The target is an HTH cro/C1-type domain-containing protein from Pseudomonadota: MNIPTGFLDSSGSVPFSLPKREQQNNDPIAERISQNLRRLRDKHQLSVDALAQASGVRRALIAQIESGRSQPSIKVLCKVASVLKVSIAELLVPSDGHGVLLLPAQHSKREINAAGTVVHRALHPEQGEPLVAFFELRLSPHAEAHAPGHDPCVQKHLVVAQGSLELNINEEHFVLQAGDSILFRAEQPHSYRNPLDSEAVAYLVTSPAHERMA

The starting binder, which is the initial reference, is: GETEDERQRRERRERAREARRLIRELARLEAEVERIYLDGEPPNDTDLVPTKDPSAAARRWRARMALFVRKQVAIHRAKRALQRILLTLAI

Modelled complex:
């Protein structure tokens, strides 16, 4: 079993001495598939029997794969991935536990505009899941930030935590007070402005947009 | 010094270049994975990769599976890197 590095930040405390006889570590690929399959099956709230029935893979075979001692064939991976609605890669990527990840503020990455008036502070990990970008925005009095809107398939969800923000989105104007939130497509031209004489603070999530007509 | 507009244009160009590189890398990787799959499964009647069989055929099968896994992980990482570029392309 792998322990996520963010879980044991610097202290070096137990449990580095996990049992050395943990699962026989003679097949890291099999162990990886086992962990991913169980996690994804649990996420879909499927029993082993239900997954077997839906995928056409024998229950005993799924149990054997989940024990971490056997690698399924590519054919079996395809069948299981289809039922779980994931790519085959999601069954094969290294399993890096989904425990708590603490991101200390002093270690956060910042992007500051040339004038020093708009600061984006990253609140998401550089690697791993989930795949969103999360920012704290700080705008000095009367600061402006502009996006030309050429980025496809991204949406933005913004909430004002302090002060006020004016947003222009594709020529439509919005004024947000503290507590207000807005959801919009980032592919449209948009701008942010702090209209006040005090700092504005907002939080922004950028995520994949699901606007395609399917 | 560099103006805000010049910096933003430079950073946008850098992100665009990386996105194009990842797209080309994805195309290469997808083609490789397809070739591995189309080269076929070795004939056998099991749904498991033989892990303890010392035969040359079993070693070839294990190597093919290991290669398939490496390429699939690379595809996943490249797709995520590309999506991350898209998600951080707010001004």
């Amino acid at each position: 079993m792998n322990i996520p590095t963010g879980f044991l930040d610097s202290s070096g405390s137990v449990p580095f001495s996990l049992p050395k006889r943990e699962q026989q570590n003679n097949d890291p690929i099999a162990e990886r598939i086992s962990q991913n399959l169980r996690r994804l099956r649990d996420k879909h709230q499927l029993s082993v029997d239900a997954l077997a029935q839906a995928s056409g893979v024998r229950r005993a075979l799924i149990a054997q794969i989940e024990s971490g001692r056997s690698q399924p064939s590519i054919k079996v991976l395809c069948k299981v991935a289809s039922v779980l609605k994931v790519s085959i890669a999601e069954l094969l990527v290294p399993s890096d536990g989904h425990g708590v990840l603490l991101l200390p503020a002093q270690h956060s990455k910042r992007e500051i505009n040339a004038a020093g008036t708009v600061v984006h502070r990253a609140l998401h990990p550089e690697q791993g899941e989930p795949l969103v970008a999360f920012f704290e925005l700080r705008l000095s009095p009367h600061a402006e930030a502009h996006a030309p809107g050429h980025d496809p398939c991204v949406q933005k969800h913004l909430v004002v935590a302090q002060g006020s923000l004016e947003l222009n989105i594709n020529e439509e104007h919005f004024v947000l007070q503290a507590g207000d939130s807005i959801l919009f497509r980032a592919e449209q031209p948009h701008s942010y402005r702090n209209p006040l004489d005090s700092e504005a603070v907002a939080y922004l999530v950028t995520s994949p947009a699901h606007e395609r007509m399917a | 010094g560099e103006t805000e507009d010049e910096r933003q244009r430079r950073e946008r160009r850098e992100r665009a270049r990386e996105a194009r590189r990842l797209i080309r890398e994805l195309a290469r990787l997808e083609a490789e994975v397809e070739r591995i799959y189309l080269d076929g499964e070795p004939p056998n009647d099991t749904d498991l990769v033989p892990t303890k069989d010392p035969s040359a055929a079993a070693r070839r099968w294990r190597a093919r599976m290991a290669l398939f896994v490496r390429k699939q992980v690379a595809i996943h990482r490249a797709k995520r890197a590309l999506q991350r570029i898209l998600l951080t392309l707010a001004i």

The site spans two target regions. A helical patch around I74, I88 and L92 meets the early part of the binder's second helix, with the preceding binder loop running along target Q71 to S73. Strands and loops around target L131 receive the far end of that helix. All structures and outcomes here are computed predictions, not assay measurements.

What do R7M, L48F and F68H do together? Predicted affinity falls. F48 in the loop keeps target L61 and S70 but loses Q64, I65 and P72, while H68 in the second helix keeps only I74, giving up I88 and L92. M7 makes no lasting contact. A leucine and a phenylalanine probably fit these largely nonpolar surfaces better than their replacements, though neither edit is tested alone.

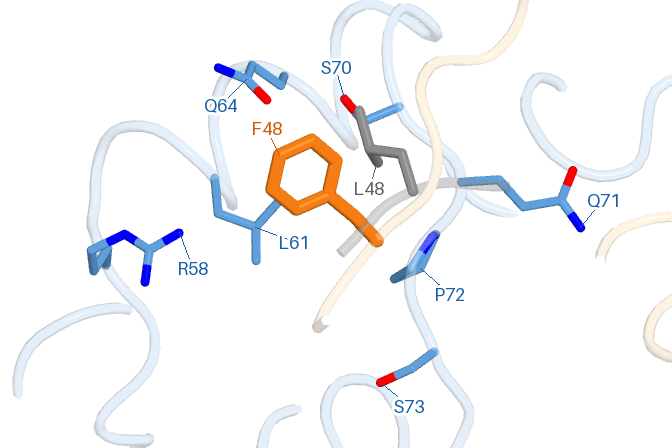
L48F is shown near target L61, Q64, S70 and P72, with the old side chain gray, the new one orange and target residues blue. Each close-up shows one of several predicted models, with close polar atoms joined by dashes; a bond that most other predictions lack is treated as absent in the text.

How does a candidate with R7N, K52F and R84K fare? It scores level with the reference. N7 and F52 have no stable contacts. In the second helix, K84 preserves arginine's positive charge, its contact with target L131 and its hydrogen bond to the E126 backbone, and also bonds to the P125 and G128 backbone. Either donor appears to suit this loop.

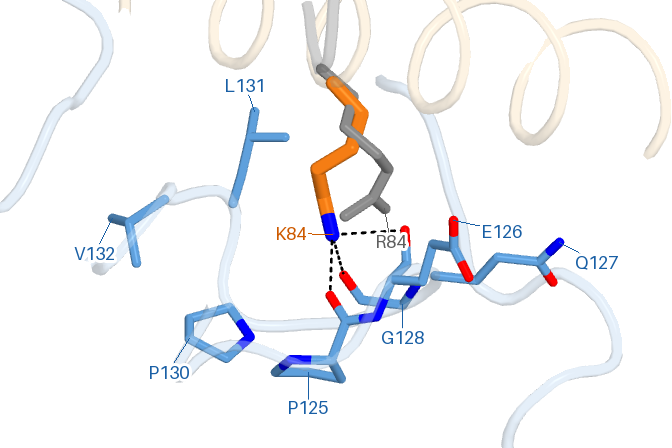
R84K is shown beside the target loop from P125 to V132.

What follows from F68V with R80K? The candidate scores far below the reference, and no reliable binding arrangement is predicted. F68 normally covers target I74, I88 and L92, while R80 forms a salt bridge with E129. Shortening both side chains may weaken both regions at once, but there are no new contacts to check this against.

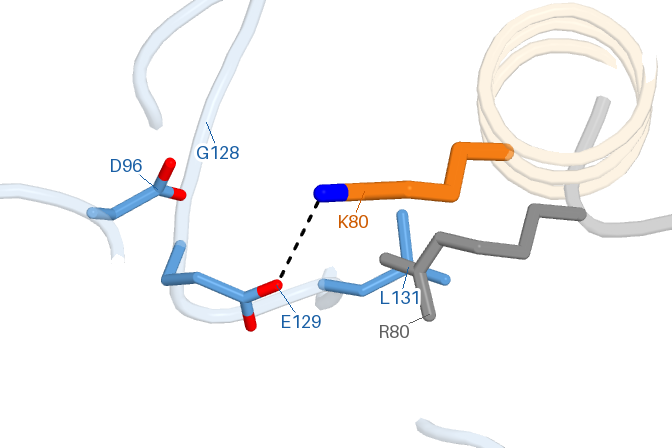
R80K is shown with target D96, G128, E129 and L131.

How do E11K, V69Y and L86V compare with the reference? The set is predicted to be harmful. Y69 keeps valine's contacts with target I29 and L92, adding L77 and a hydrogen bond to the P72 backbone. K11 makes no stable contact and position 86 stays peripheral. Farther along the helix, binder R80 and Q83 lose target L131, so the larger ring may gain locally at a cost elsewhere.

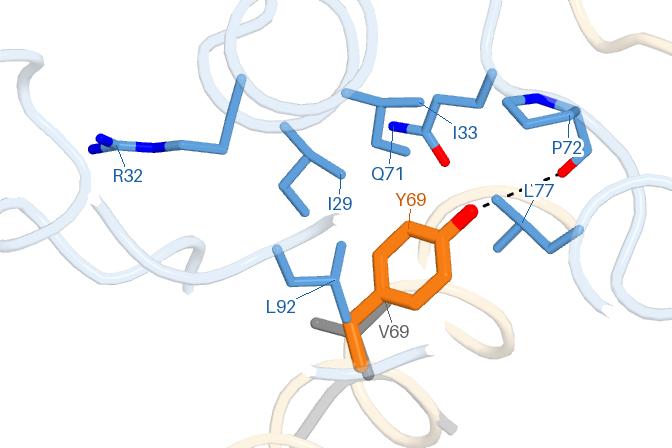
V69Y is shown among target I29, P72, L77 and L92.

What happens with R80H, L87K and I91L? Predicted affinity drops, and the binder repositions. H80 trades the salt bridge to target E129 for contact with Q127. K87 meets only H124, leaving leucine's seat among L131, V132, V154 and T206 to P208, which plausibly disfavors a charge. The terminal L91 finds target V118, L137 and Y192, apparently without compensating.

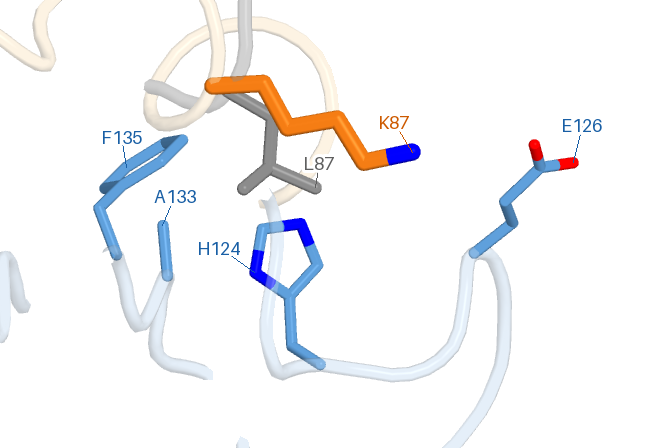
L87K is shown near target H124, E126, A133 and F135, with the old binder overlaid on the new pose.

What is the effect of D47G and M65Y? Predicted affinity rises, and both edits enter the reference. Where methionine met only target Q71, Y65 in the second helix also reaches I74 and L77 and hydrogen-bonds to the P72 backbone. G47 gives up target L61 and V76 but gains backbone bonding to S73, and binder E41 now engages K75. A ring with a polar tip and a more flexible loop could each contribute.

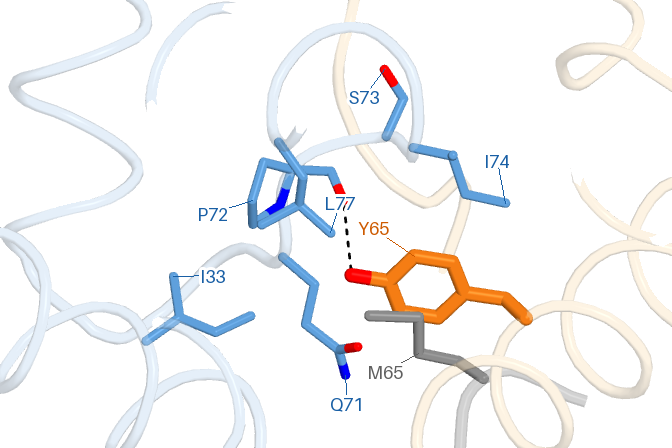
M65Y is shown with target I33, Q71 to I74, and L77.

Do A66R and T88Q change the prediction? The pair is predicted to be harmless but brings no gain. Both second-helix positions lack stable target contacts before and after, so the longer polar side chains probably face solvent.

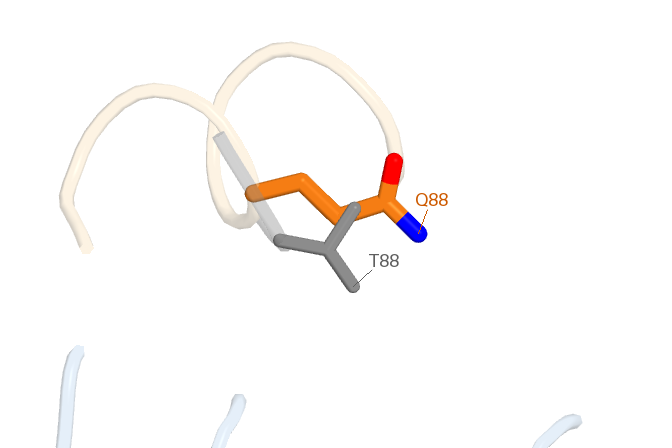
T88Q is shown with no target residue close enough to draw.

Where do R12W and T51Q leave the design? Predicted affinity holds steady. W12 in the first helix retains contact with target P148 and adds a hydrogen bond to the G149 backbone, while Q51 only grazes D27 and Q71. An extra bond need not improve a prediction.

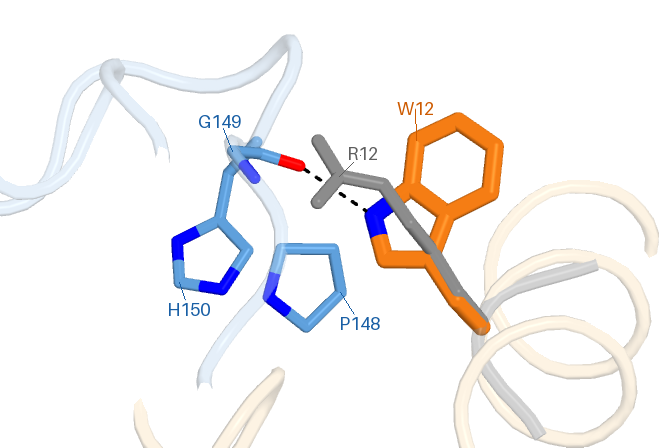
R12W is shown beside target P148, G149 and H150, with the old binder overlaid on the new pose.

What comes of D45N and T46S? The candidate roughly ties with the reference. N45 loses a faint contact with target S73, and S46, like threonine, merely brushes R58 and L61. These loop side chains seem to contribute little.

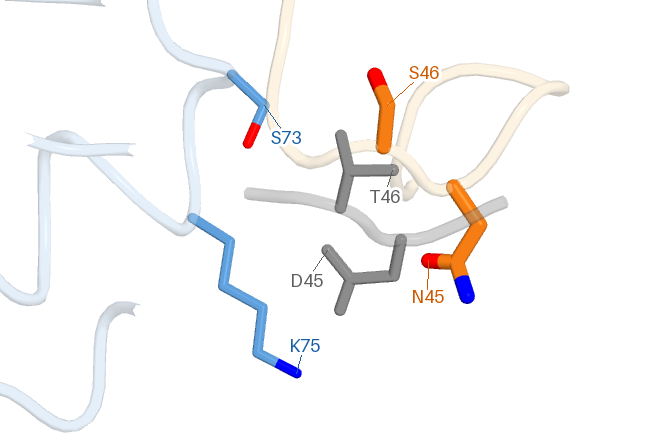
D45N and T46S are shown near target S73 and K75.

How does R84Q with L89Y score? It lands about even with the reference. Q84 exchanges hydrogen bonds to the target E126 and G128 backbone for one to H124, and Y89 newly meets H150. Binder R80 takes up the G128 backbone, which may cushion the loss of R84.

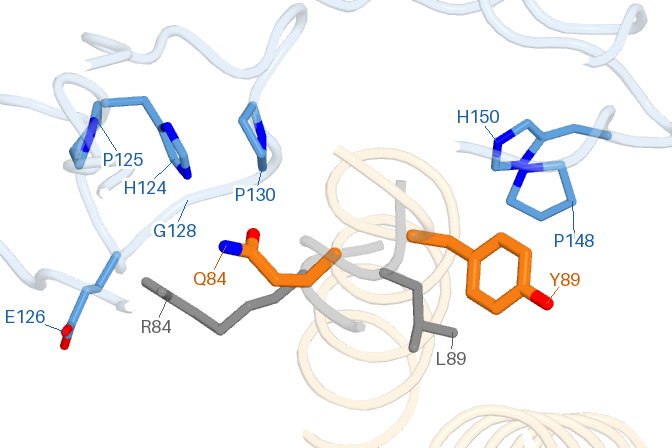
R84Q and L89Y are shown with target H124, E126, G128 and H150.

What about E4F and R77K? Predicted affinity is essentially unchanged. Near the binder's N-terminus, F4 rests against target A114 as glutamate did, suggesting little chemical preference there. Neither residue at position 77 holds a contact.

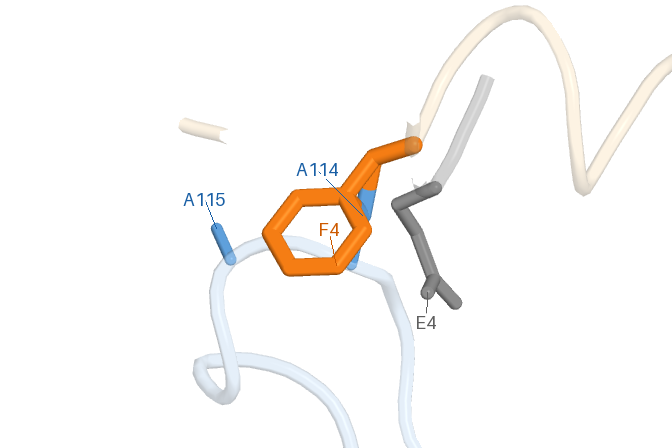
E4F is shown next to target A114 and A115.

What do R9I and Q83R bring? The pair is predicted to be neutral. Position 9 remains out of stable contact. R83 turns glutamine's glancing approach into firmer contact with target L131 and P208, plus a hydrogen bond to the L131 backbone. The contacts do not explain why no gain follows.

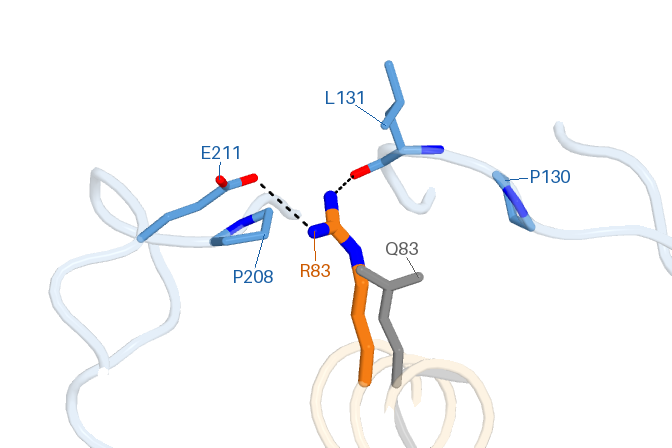
Q83R is shown with target P130, L131, P208 and E211.

How does H76K combine with R84Q? The candidate scores below the reference. Midway along the second helix, K76 keeps target V93 and forms a salt bridge with E129, but loses A89. Q84 is left skimming H124 and P130. Since R84Q was tolerated alongside L89Y, suspicion falls on losing the histidine ring, although the combination may matter.

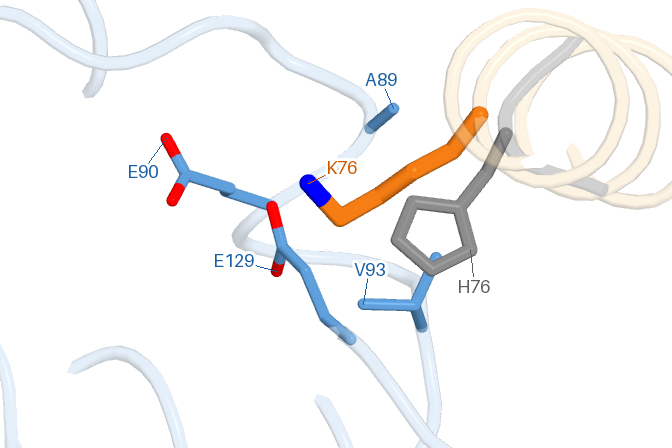
H76K is shown with target A89, E90, V93 and E129.

What results from Y37F and A90E? Predicted affinity barely moves. F37 in the first helix keeps target I74 and C78, so the hydroxyl appears dispensable. E90 replaces alanine's backbone bond to target K156 with contacts from A147 to H150, including hydrogen bonds, in what looks like an even exchange.

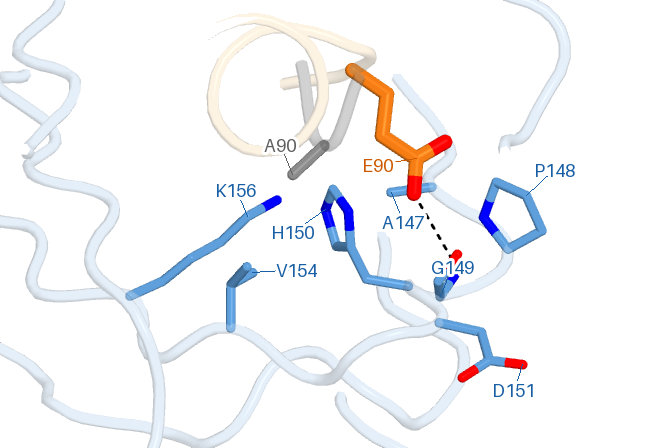
A90E is shown with target A147 to D151, V154 and K156.

How do L86I, L89R and I91W perform? They score on a par with the reference. I86 stays marginal and R89 reaches target H150. The bulky W91 loses isoleucine's close fit against H120 and F135 and makes only light contacts, suggesting that the binder's tip is forgiving.

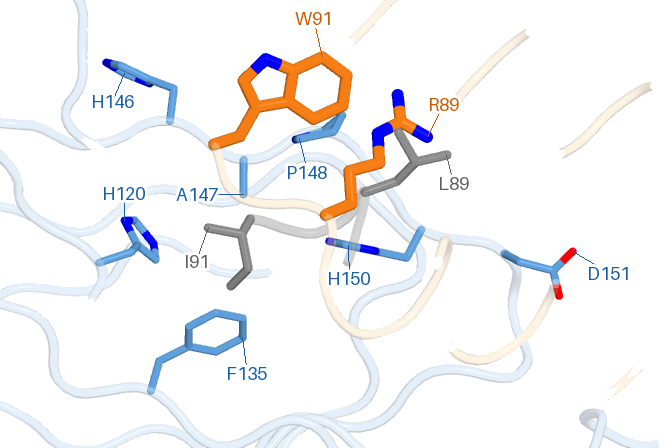
I91W and L89R are shown with target H120, F135 and H146 to H150.

What do A27D, K71M and T88Q do? The set is predicted to be helpful and becomes the reference. The binder resettles, and Q88 hydrogen-bonds to target H124, where threonine had no partner. In the first helix, E34 gains target I88 and L38 gains I74 and K75, while Y37 loses I74 and C78. Neither D27 nor M71 holds a target contact. Because T88Q brought no gain with A66R, these two may act indirectly by changing how the helices sit.

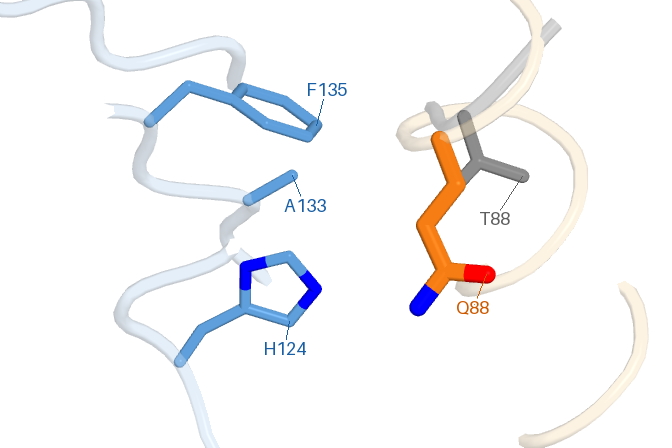
T88Q is shown near target H124, A133 and F135.

The best design overall carries A27D, D47G, M65Y, K71M and T88Q, and scores above the start with a confidently predicted interface: GETEDERQRRERRERAREARRLIRELDRLEAEVERIYLDGEPPNDTGLVPTKDPSAAARRWRARYALFVRMQVAIHRAKRALQRILLQLAI

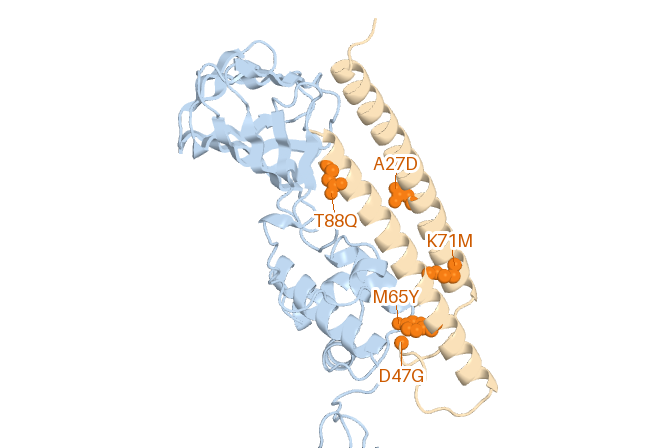
The whole final complex is shown with the target pale blue, the binder pale orange and side chains that differ from the start as orange spheres.

Against this target, the predictions favor nonpolar coverage of the helical patch: binder Y65 and F68 at target I74, with V69, V73 and H76 continuing across L92 and V93. The tyrosine also supplies a hydroxyl for the target P72 backbone. Beside it, the favored binder loop keeps L48 and bonds through the backbone of G47 and V49 to target S73 and Q71.

In the other region, the predictions favor hydrophobic L87 among target L131, V132 and P208, R80 paired with target E129, and hydrogen-bonding side chains at binder positions 84 and 88. Edits to avoid, though each is tested only in combination, are a smaller or more polar residue at 68, aromatic bulk at 48 or 69, lysine at 76 or 87, and replacement of R80. Extra contacts at the edges generally leave predicted affinity unchanged.